Mutating a nanobody against a DinB-like domain-containing protein from Anaerolineae

The target is a DinB-like domain-containing protein from Anaerolineae, and the binder is a nanobody; residues are numbered sequentially along each chain.

Target sequence: MATSKRAEDYIYRLAVDQRVIRRQLDGLQESDLFLQPQPRGNCANWVLGHIVQSRQDILRSLGLDVFWTEEEEAIYKFGSEPITSQDCPHLPLERLLNDMVRSEEMIVTRLQSITDDELDVLDDEETSLGKTINFQIWHEGYHTGQFEVLRQLSGVNDKVI

Starting nanobody, the first reference: QVQLVESGGGLVQAGGSLRLSCAASGFTSRTPWTYWYRQAPGKEREWVAAILRSGAITRYADSVKGRFTISRDNAKNTVYLQMNSLKPEDTAVYYCNVVVKEWPYSFDHYWGQGTQVTVSA

Co-folded model of the target and the binder:
């Protein structure tokens, strides 16, 4: 039971994102994850990796340890090189999905104990910790929304949401 | 550009105390967290403690709770790790790590070069 209603909302949104992501990726082949929208855009492997990398930043916002190496984060962080094929550096789908679950468990554990007073503390000169996390949660939702179109690149024309 | 200099490591007997310092320069207001990590030979780097810039929130790994205290002096841009009741298993190179917020989406982080702590039986 979370001590903050804001934290309960963050937990809920992360759970919704994970459910949507799993449904959108279900039944795809590993090779499907490297298909890119045209004229430019990121493949599903990158988008999932970027979500998990961004969860390392949520862990940092919460003062928690991260579990990706700097090399792993560099593959997927904002401004990284596009992943254009399976020959580019990447993590396999199983790793990305497992790490998504692991990051959720770590984030939820902290969010269940965080108070409104802690969320109201400034984490820079202008922004509260709560506002920073809220924006990071929004950012994950933004990327979660990309998976429907990315699924369709594989030629799958089904309704999963 | 942030630069970090750790100091205060050394050799100490089990049960003793040390105080590590992490002096930062080039610091910006966008550095929400400072961390201490440690790495023993042949082991992966281990998180030890974290402190928010304001000092309002501190967090500790279970292995050091009650023995280690993280604190900061913002006038000096310095973060401290007070280590009491030291054990041989605390032997490691201790690293300071600062997170720099690239609002709102990402963080960069910077590492010091580390300071050796050796706890003899």
């Amino acid at each position: 039971m979370a001590t903050s209603k804001r934290a309960e909302d963050y937990i809920y949104r992360l759970a919704v994102d994970q459910r949507v992501i799993r449904r959108q990726l279900d039944g795809l082949q590993e090779s499907d994850l490297f298909l890119q929208p045209q004229p430019r855009g990121n493949c599903a492997n990158w988008v999932l990796g970027h979500i998990v990398q961004s969860r390392q930043d949520i862990l940092r916002s919460l003062g928690l340890d991260v579990f990706w190496t700097e090399e792993e984060e560099a593959i997927y962080k904002f401004g990284s090189e596009p992943i254009t094929s399976q020959d580019c550096p990447h993590l396999p789908l199983e790793r990305l999905l497992n790490d998504m679950v692991r990051s959720e468990e770590m984030i939820v554990t902290r969010l269940q104990s965080i108070t409104d007073d802690e969320l109201d503390v400034l984490d820079d000169e202008e922004t509260s910790l709560g506002k920073t996390i809220n924006f990071q949660i929004w950012h994950e939702g933004y990327h979660t929304g990309q998976f429907e179109v990315l699924r369709q690149l594989s030629g799958v024309n089904d309704k999963v949401i | 550009q942030v630069q970090l200099v750790e100091s205060g490591g050394g050799l100490v007997q089990a049960g003793g105390s040390l105080r590590l310092s992490c002096a930062a320069s080039g610091f910006t207001s966008r550095t929400p967290w400072t961390y201490w990590y440690r790495q023993a030979p042949g082991k992966e780097r281990e998180w030890v403690a974290a402190i928010l810039r304001s000092g309002a929130i501190t967090r500790y790994a279970d292995s050091v709770k009650g023995r280690f205290t993280i604190s900061r002096d913002n006038a000096k841009n310095t973060v401290y790790l007070q280590m009491n009741s030291l054990k041989p298993e605390d032997t490691a190179v201790y690293y300071c790590n600062v997170v720099v917020k690239e609002w709102p989406y990402s963080f960069d982080h910077y590492w010091g070069q580390g300071t050796q702590v050796t706890v003899s039986a």

Every structure described here is modelled, and whether a mutation strengthens, weakens or preserves binding is likewise a computed judgement, not a measurement.

The first mutant carries p.Trp33Thr in CDR1 and p.Lys101Arg in CDR3. In the reference, the side chain of Trp33 hydrogen-bonds to the backbone of the target's Arg60 and Ser61 and packs against Ser61, Leu62 and Gly63. Lys101 forms salt bridges with the target's Asp123 and Asp124 and hydrogen-bonds to Thr132. The pair is computed to be strongly unfavorable, and the reference stays. The model offers no trustworthy placement for either new residue. Arginine keeps the positive charge, whereas threonine is far smaller than tryptophan, so the loss at position 33 may matter more, but the two effects cannot be separated here.

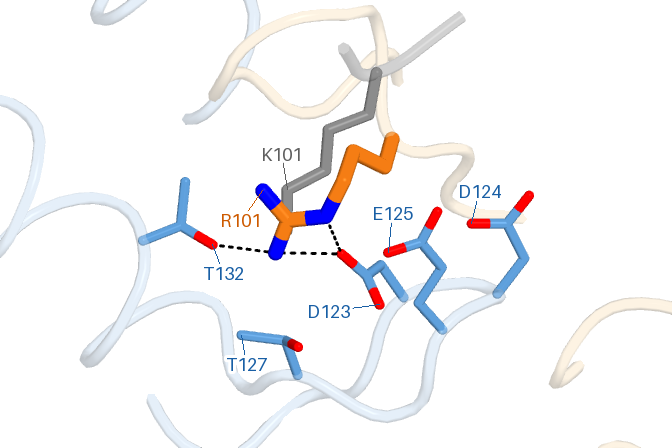
Close-up of p.Lys101Arg, with the old side chain in gray, the new one in orange and target residues including Asp123, Asp124 and Thr132 in blue. These views use one predicted model apiece and draw its polar contacts as dashes; some don't hold up in repeat predictions, and the text doesn't count them.

The second mutant combines p.Leu52Tyr in CDR2 with p.Tyr105Asp in CDR3. Leu52 packs against the target's Val121 and Asp123, while Tyr105 lies against its Phe135. Computed binding goes down by a large margin, and the reference is unchanged. Again neither new residue can be placed with confidence. One plausible reason is that a charged aspartate is a poor partner for the aromatic Phe135, though the bulkier residue at position 52 could be equally to blame.

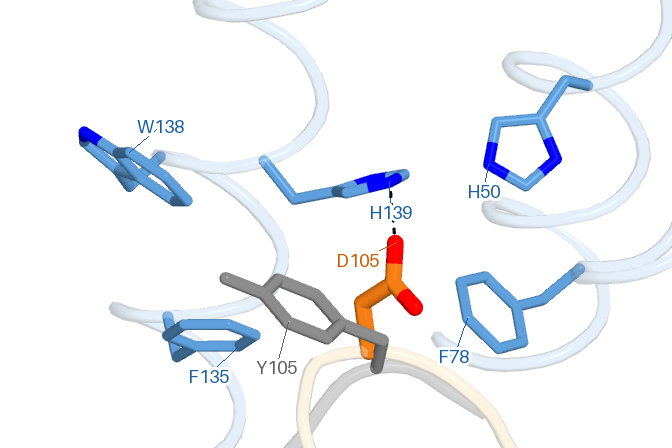
Close-up of p.Tyr105Asp, with target residues including Phe135, Trp138 and His139.

Next comes a single mutation in CDR3, p.His109Tyr. His109 hydrogen-bonds to the target's Arg60 and packs on Glu70. The mutant comes out ahead in the prediction, so Tyr109 is carried forward in the new reference. The tyrosine packs on both Arg60 and Glu70 and gains a hydrogen bond to Glu73; elsewhere, the binder's Tyr37 now packs on the target's Asp65. The likely reason is that tyrosine is larger than histidine and has a hydroxyl group, so it can cover more surface and still make a polar contact.

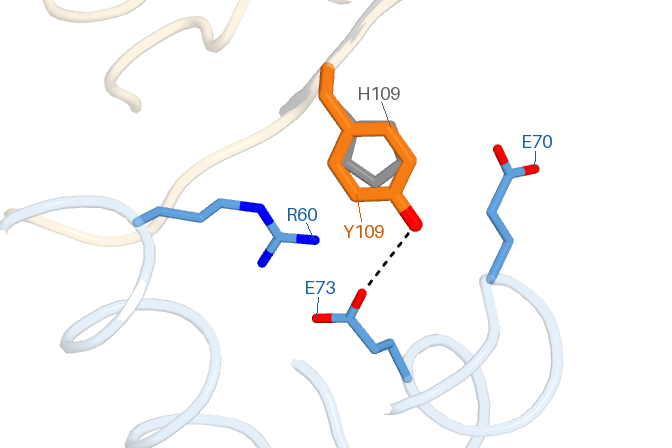
Close-up of p.His109Tyr, with the target's Arg60, Glu70 and Glu73.

With Tyr109 in place, a mutant adds p.Ser29Tyr in CDR1 and p.Phe107Asp in CDR3. Ser29 only grazes the target's Glu125. Phe107 hydrogen-bonds to Asp57 through its backbone and packs against Asp57, Arg60 and Ser61. This pair falls far behind the reference in the prediction and is dropped. The modelled pose shifts: Tyr29 makes a backbone hydrogen bond to Asp124, and Asp107 forms a salt bridge with Arg60 but sits close to Asp57, which has the same charge. Binder residues Pro32, Tyr37 and Ala50 lose packing, even as Arg30 gains a salt bridge with Glu125. Repulsion between Asp107 and Asp57 may contribute, but Ser29Tyr could share the blame.

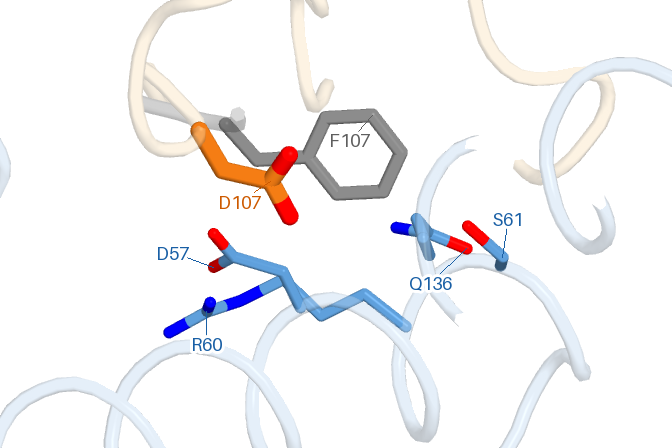
Close-up of p.Phe107Asp, with the target's Asp57, Arg60, Ser61 and Gln136.

The mutation p.Glu102Gly lies in CDR3, where Glu102 has no steady contact with the target. It is computed to be unfavorable, and the reference keeps its glutamate. Gly102 makes no steady contact either, so the interface contacts do not explain the drop.

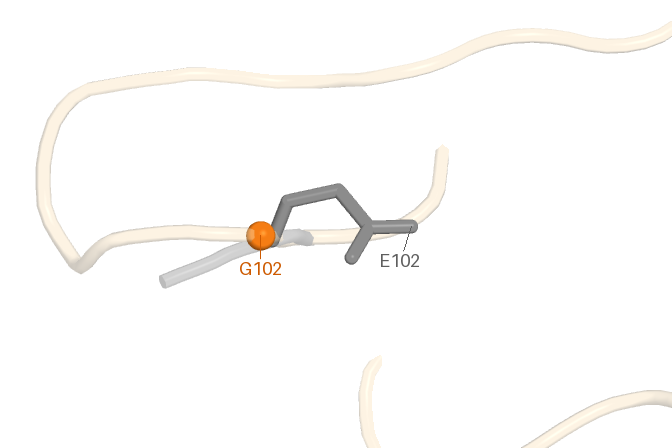
Close-up of p.Glu102Gly, where no target residue is near enough to be drawn.

Position 109 is then changed again, by p.Tyr109Asp. The reference's tyrosine packs on the target's Arg60 and Glu70 and hydrogen-bonds to Glu73. Computed binding goes down sharply, and Tyr109 stays. Asp109 does form a salt bridge with Arg60, but it also brings a like charge near Glu73, and contacts made by Pro104, Tyr105 and Phe107 are lost as well. The single salt bridge probably does not make up for the lost aromatic surface and the added repulsion.

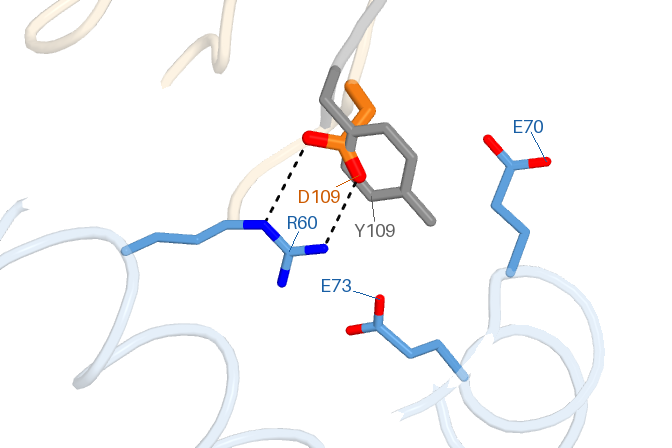
Close-up of p.Tyr109Asp, with the target's Arg60, Glu70 and Glu73.

The mutation p.Lys101Ser changes Lys101 alone. This CDR3 lysine still bridges to the target's Asp123 and Asp124 and hydrogen-bonds to Thr132. The mutant is computed to be strongly unfavorable, so the lysine remains. The model cannot settle on a position for Ser101. Serine is short and uncharged, and so cannot replace the salt bridges, which is the likely reason for the loss.

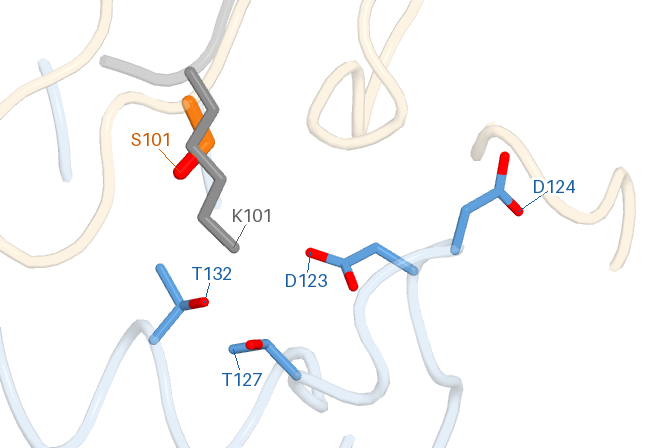
Close-up of p.Lys101Ser, with the target's Asp123, Asp124, Thr127 and Thr132.

Another double mutant pairs p.Pro32Ile in CDR1 with p.Phe107Met in CDR3. Pro32 packs on the target's Asp123; Phe107 still has its backbone hydrogen bond to Asp57 and its packing on Asp57, Arg60 and Ser61. Computed binding goes up, and both mutations enter the reference. Ile32 keeps the contact with Asp123, and Met107 keeps the backbone hydrogen bond but packs only on Asp57. Tyr37 also loses its packing on Asp65. Since the listed contacts shrink if anything, they do not explain the gain, nor do they show which mutation provides it.

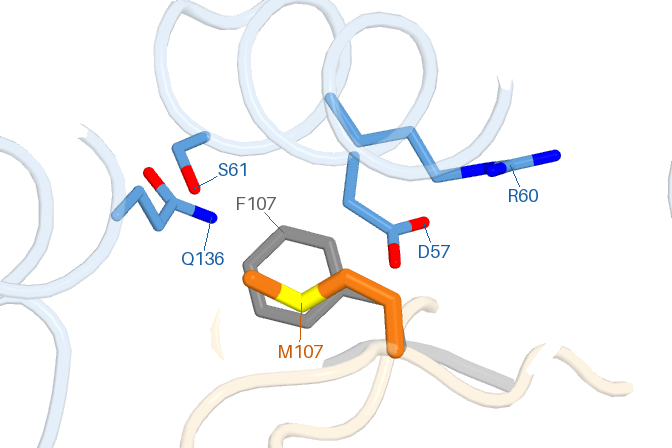
Close-up of p.Phe107Met, with the target's Asp57, Arg60, Ser61 and Gln136.

In CDR2, p.Arg59Ile replaces an arginine whose side chain hydrogen-bonds to the backbone of the target's Gly63 and packs on that residue, while lying near the like-charged Arg110. The mutant is computed to be neutral, and the reference keeps Arg59. Ile59 still packs on Gly63. Losing the hydrogen bond may be offset by relief from the neighboring positive charge.

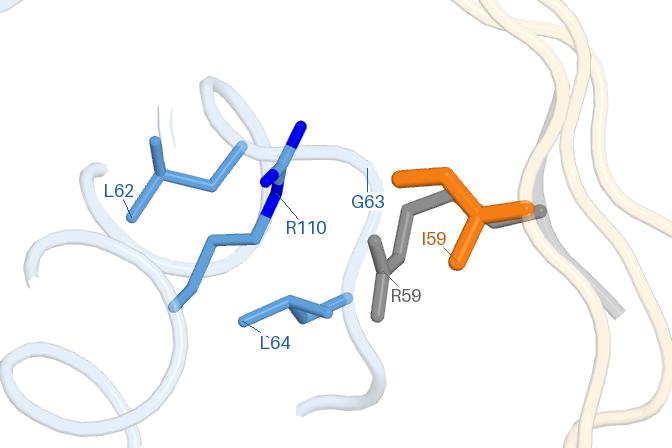
Close-up of p.Arg59Ile, with the target's Leu62, Gly63, Leu64 and Arg110.

Also in CDR2, p.Ser54Pro alters a residue that makes only slight contact with the target's Val121 and Leu122. The mutant falls far behind in the prediction, and Ser54 is retained. Pro54 makes the same slight contacts, so they leave the size of the drop unexplained.

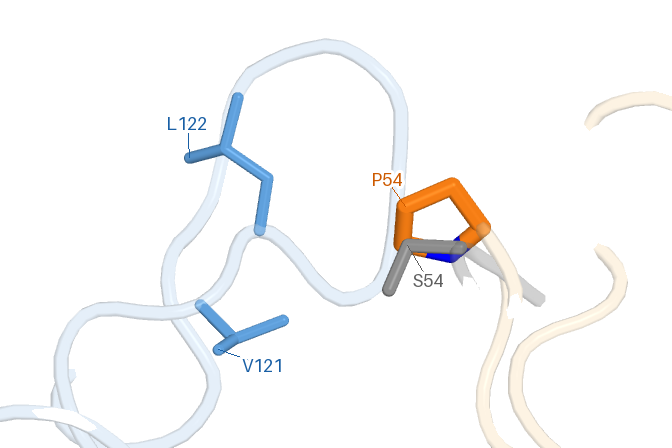
Close-up of p.Ser54Pro, with the target's Val121 and Leu122.

The next mutant joins p.Arg53Ile in CDR2 to p.Tyr109Asn in CDR3. Arg53 packs on the target's Glu125 and forms a salt bridge with it, while Tyr109 packs on Arg60 and Glu70. Together they are computed to be strongly unfavorable, and neither is kept. Ile53 packs on Asp123 instead, and Asn109 only brushes Arg60 and Glu70. Ile32 and Leu52 lose their packing on Asp123, and Lys101 loses its salt bridge with Asp124. Both changes plausibly hurt, one by removing a charge that matches Glu125 and the other by removing an aromatic ring, but their shares are unknown.

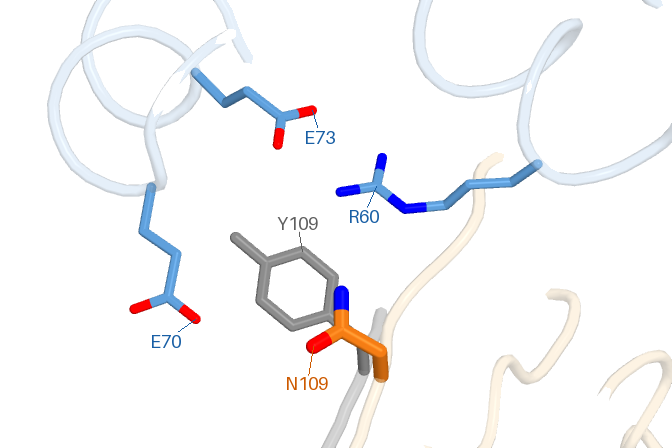
Close-up of p.Tyr109Asn, with the target's Arg60, Glu70 and Glu73.

Two CDR3 residues change together in p.Lys101Ile and p.Tyr105His. Lys101 has its salt bridges with the target's Asp123 and Asp124 and its hydrogen bond to Thr132; Tyr105 packs on Thr127 and Phe135. Computed binding goes down by a wide margin, and the reference stands. Neither replacement has a reliable modelled position. Isoleucine carries no charge to pair with the two aspartates, a likely cause, although the histidine's part cannot be ruled out.

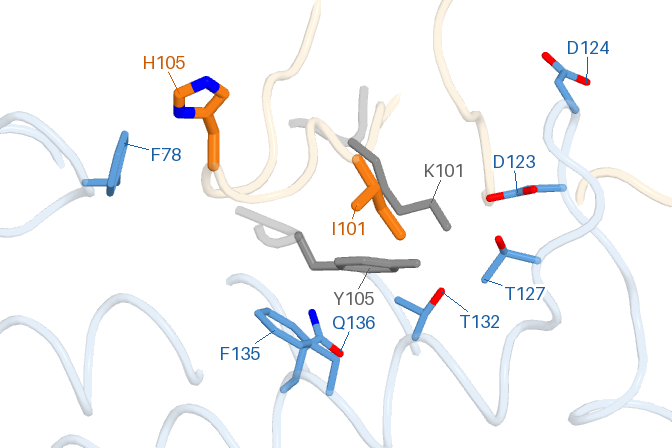
Close-up of p.Lys101Ile and p.Tyr105His, with target residues including Asp123, Asp124, Thr132 and Phe135.

A further mutant has p.Ile32Thr in CDR1 and p.Pro104Gly in CDR3. Ile32 packs on the target's Asp123 and Pro104 on its Phe135. The pair comes out ahead in the prediction, and both mutations are carried forward. Thr32 still packs on Asp123, while Gly104 hardly reaches Phe135. Ser29 gains a backbone-to-backbone hydrogen bond with Glu125, and Leu52 loses its packing on Val121. The polar threonine may sit more comfortably beside a charged aspartate than isoleucine does, but the gain cannot be assigned to either mutation.

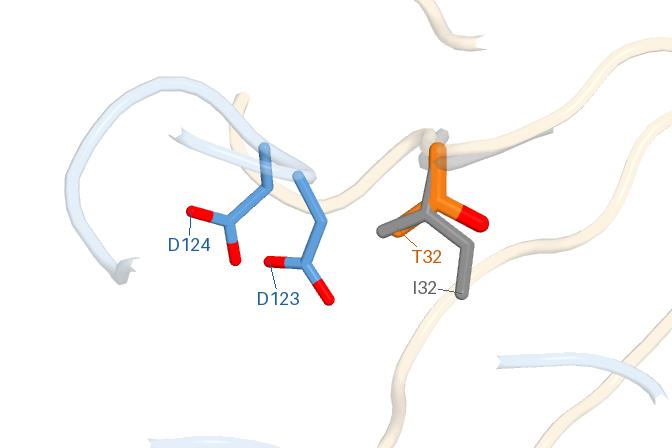
Close-up of p.Ile32Thr, with the target's Asp123 and Asp124.

In p.Tyr105Pro, the CDR3 tyrosine that packs on the target's Thr132 and Phe135, and hydrogen-bonds to Gln136 through its backbone, becomes proline. The prediction shows no real change, and Tyr105 stays in the reference. Pro105 keeps the backbone hydrogen bond and packs on Phe135, Gln136 and His139, though Tyr109 loses its hydrogen bond to Glu73. Proline is nonpolar enough to lie against Phe135, which may be why the ring can be spared.

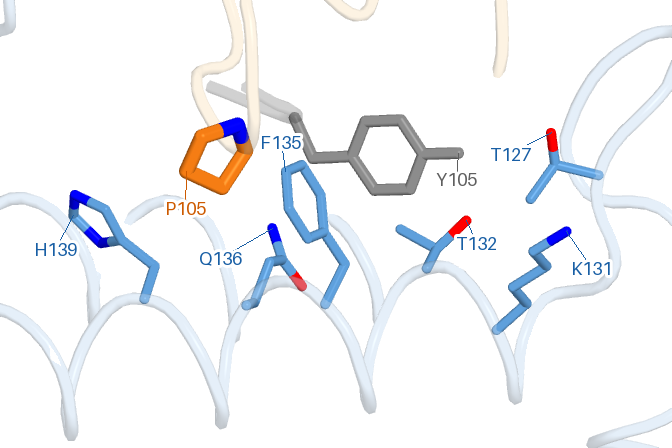
Close-up of p.Tyr105Pro, with target residues including Thr132, Phe135, Gln136 and His139.

Finally, p.Thr31Ile in CDR1 is combined with p.Met107Tyr in CDR3. Thr31 lightly touches the target's Asp123 and Asp124; Met107 makes its backbone hydrogen bond to Asp57 and packs on Asp57 and Arg60. The mutant is computed to be strongly unfavorable and is set aside. Tyr107 packs on Asp57 and hydrogen-bonds to Ser61, but the backbone hydrogen bond is gone. Ser29 and Arg53 also lose contacts with Glu125. The new hydrogen bond probably does not compensate for these losses, whichever mutation causes them.

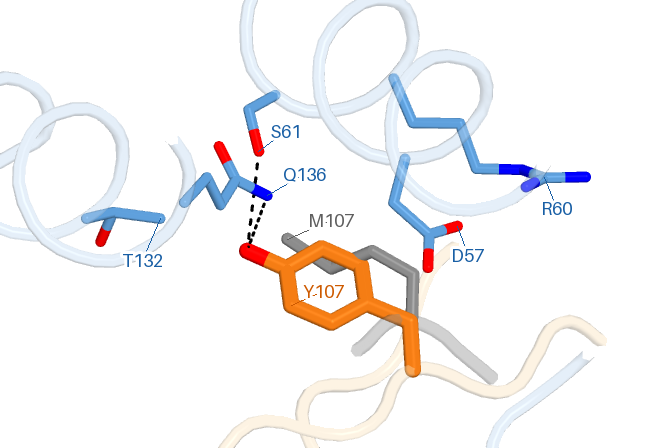
Close-up of p.Met107Tyr, with target residues including Asp57, Arg60 and Ser61.

The overall best is therefore the reference carrying p.Pro32Thr, p.Pro104Gly, p.Phe107Met and p.His109Tyr, which is predicted to bind far better than the starting nanobody.

Final nanobody: QVQLVESGGGLVQAGGSLRLSCAASGFTSRTTWTYWYRQAPGKEREWVAAILRSGAITRYADSVKGRFTISRDNAKNTVYLQMNSLKPEDTAVYYCNVVVKEWGYSMDYYWGQGTQVTVSA

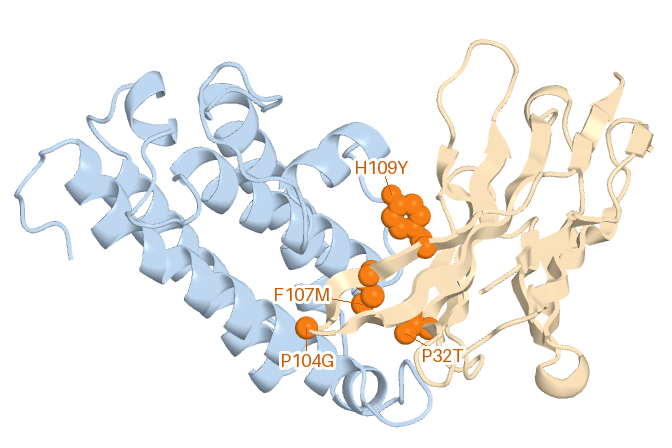
The whole modelled complex, target in pale blue and nanobody in pale orange, with the side chains that differ from the start as orange spheres.

The predictions favor a binder that matches the target's charges and covers the surface between them. At position 101, a lysine facing Asp123 and Asp124 is the clearest need: serine alone is strongly unfavorable, isoleucine fails in a pair, and arginine remains unresolved because it was tried only alongside the loss of Trp33. Arg53, opposite Glu125, appears useful for the same reason, though it too was changed only in a pair. At position 109, a large aromatic side chain that can also hydrogen-bond suits Arg60, Glu70 and Glu73; tyrosine is favored over histidine, and aspartate is to be avoided. Trp33, which fills the space by Ser61, Leu62 and Gly63, is best kept, although its own contribution is not isolated.

Position 107 accepts phenylalanine or methionine, both with a backbone hydrogen bond to Asp57; aspartate and tyrosine come out far behind, each in a pair. Position 105 tolerates tyrosine or proline against Phe135, while aspartate there is suspect. Threonine at 32 and glycine at 104 are favored together, not proven separately. Position 59 is permissive, at least for isoleucine. Last, contacts are not the whole story: Glu102 and Ser54 barely engage the target, yet the predictions favor leaving both alone.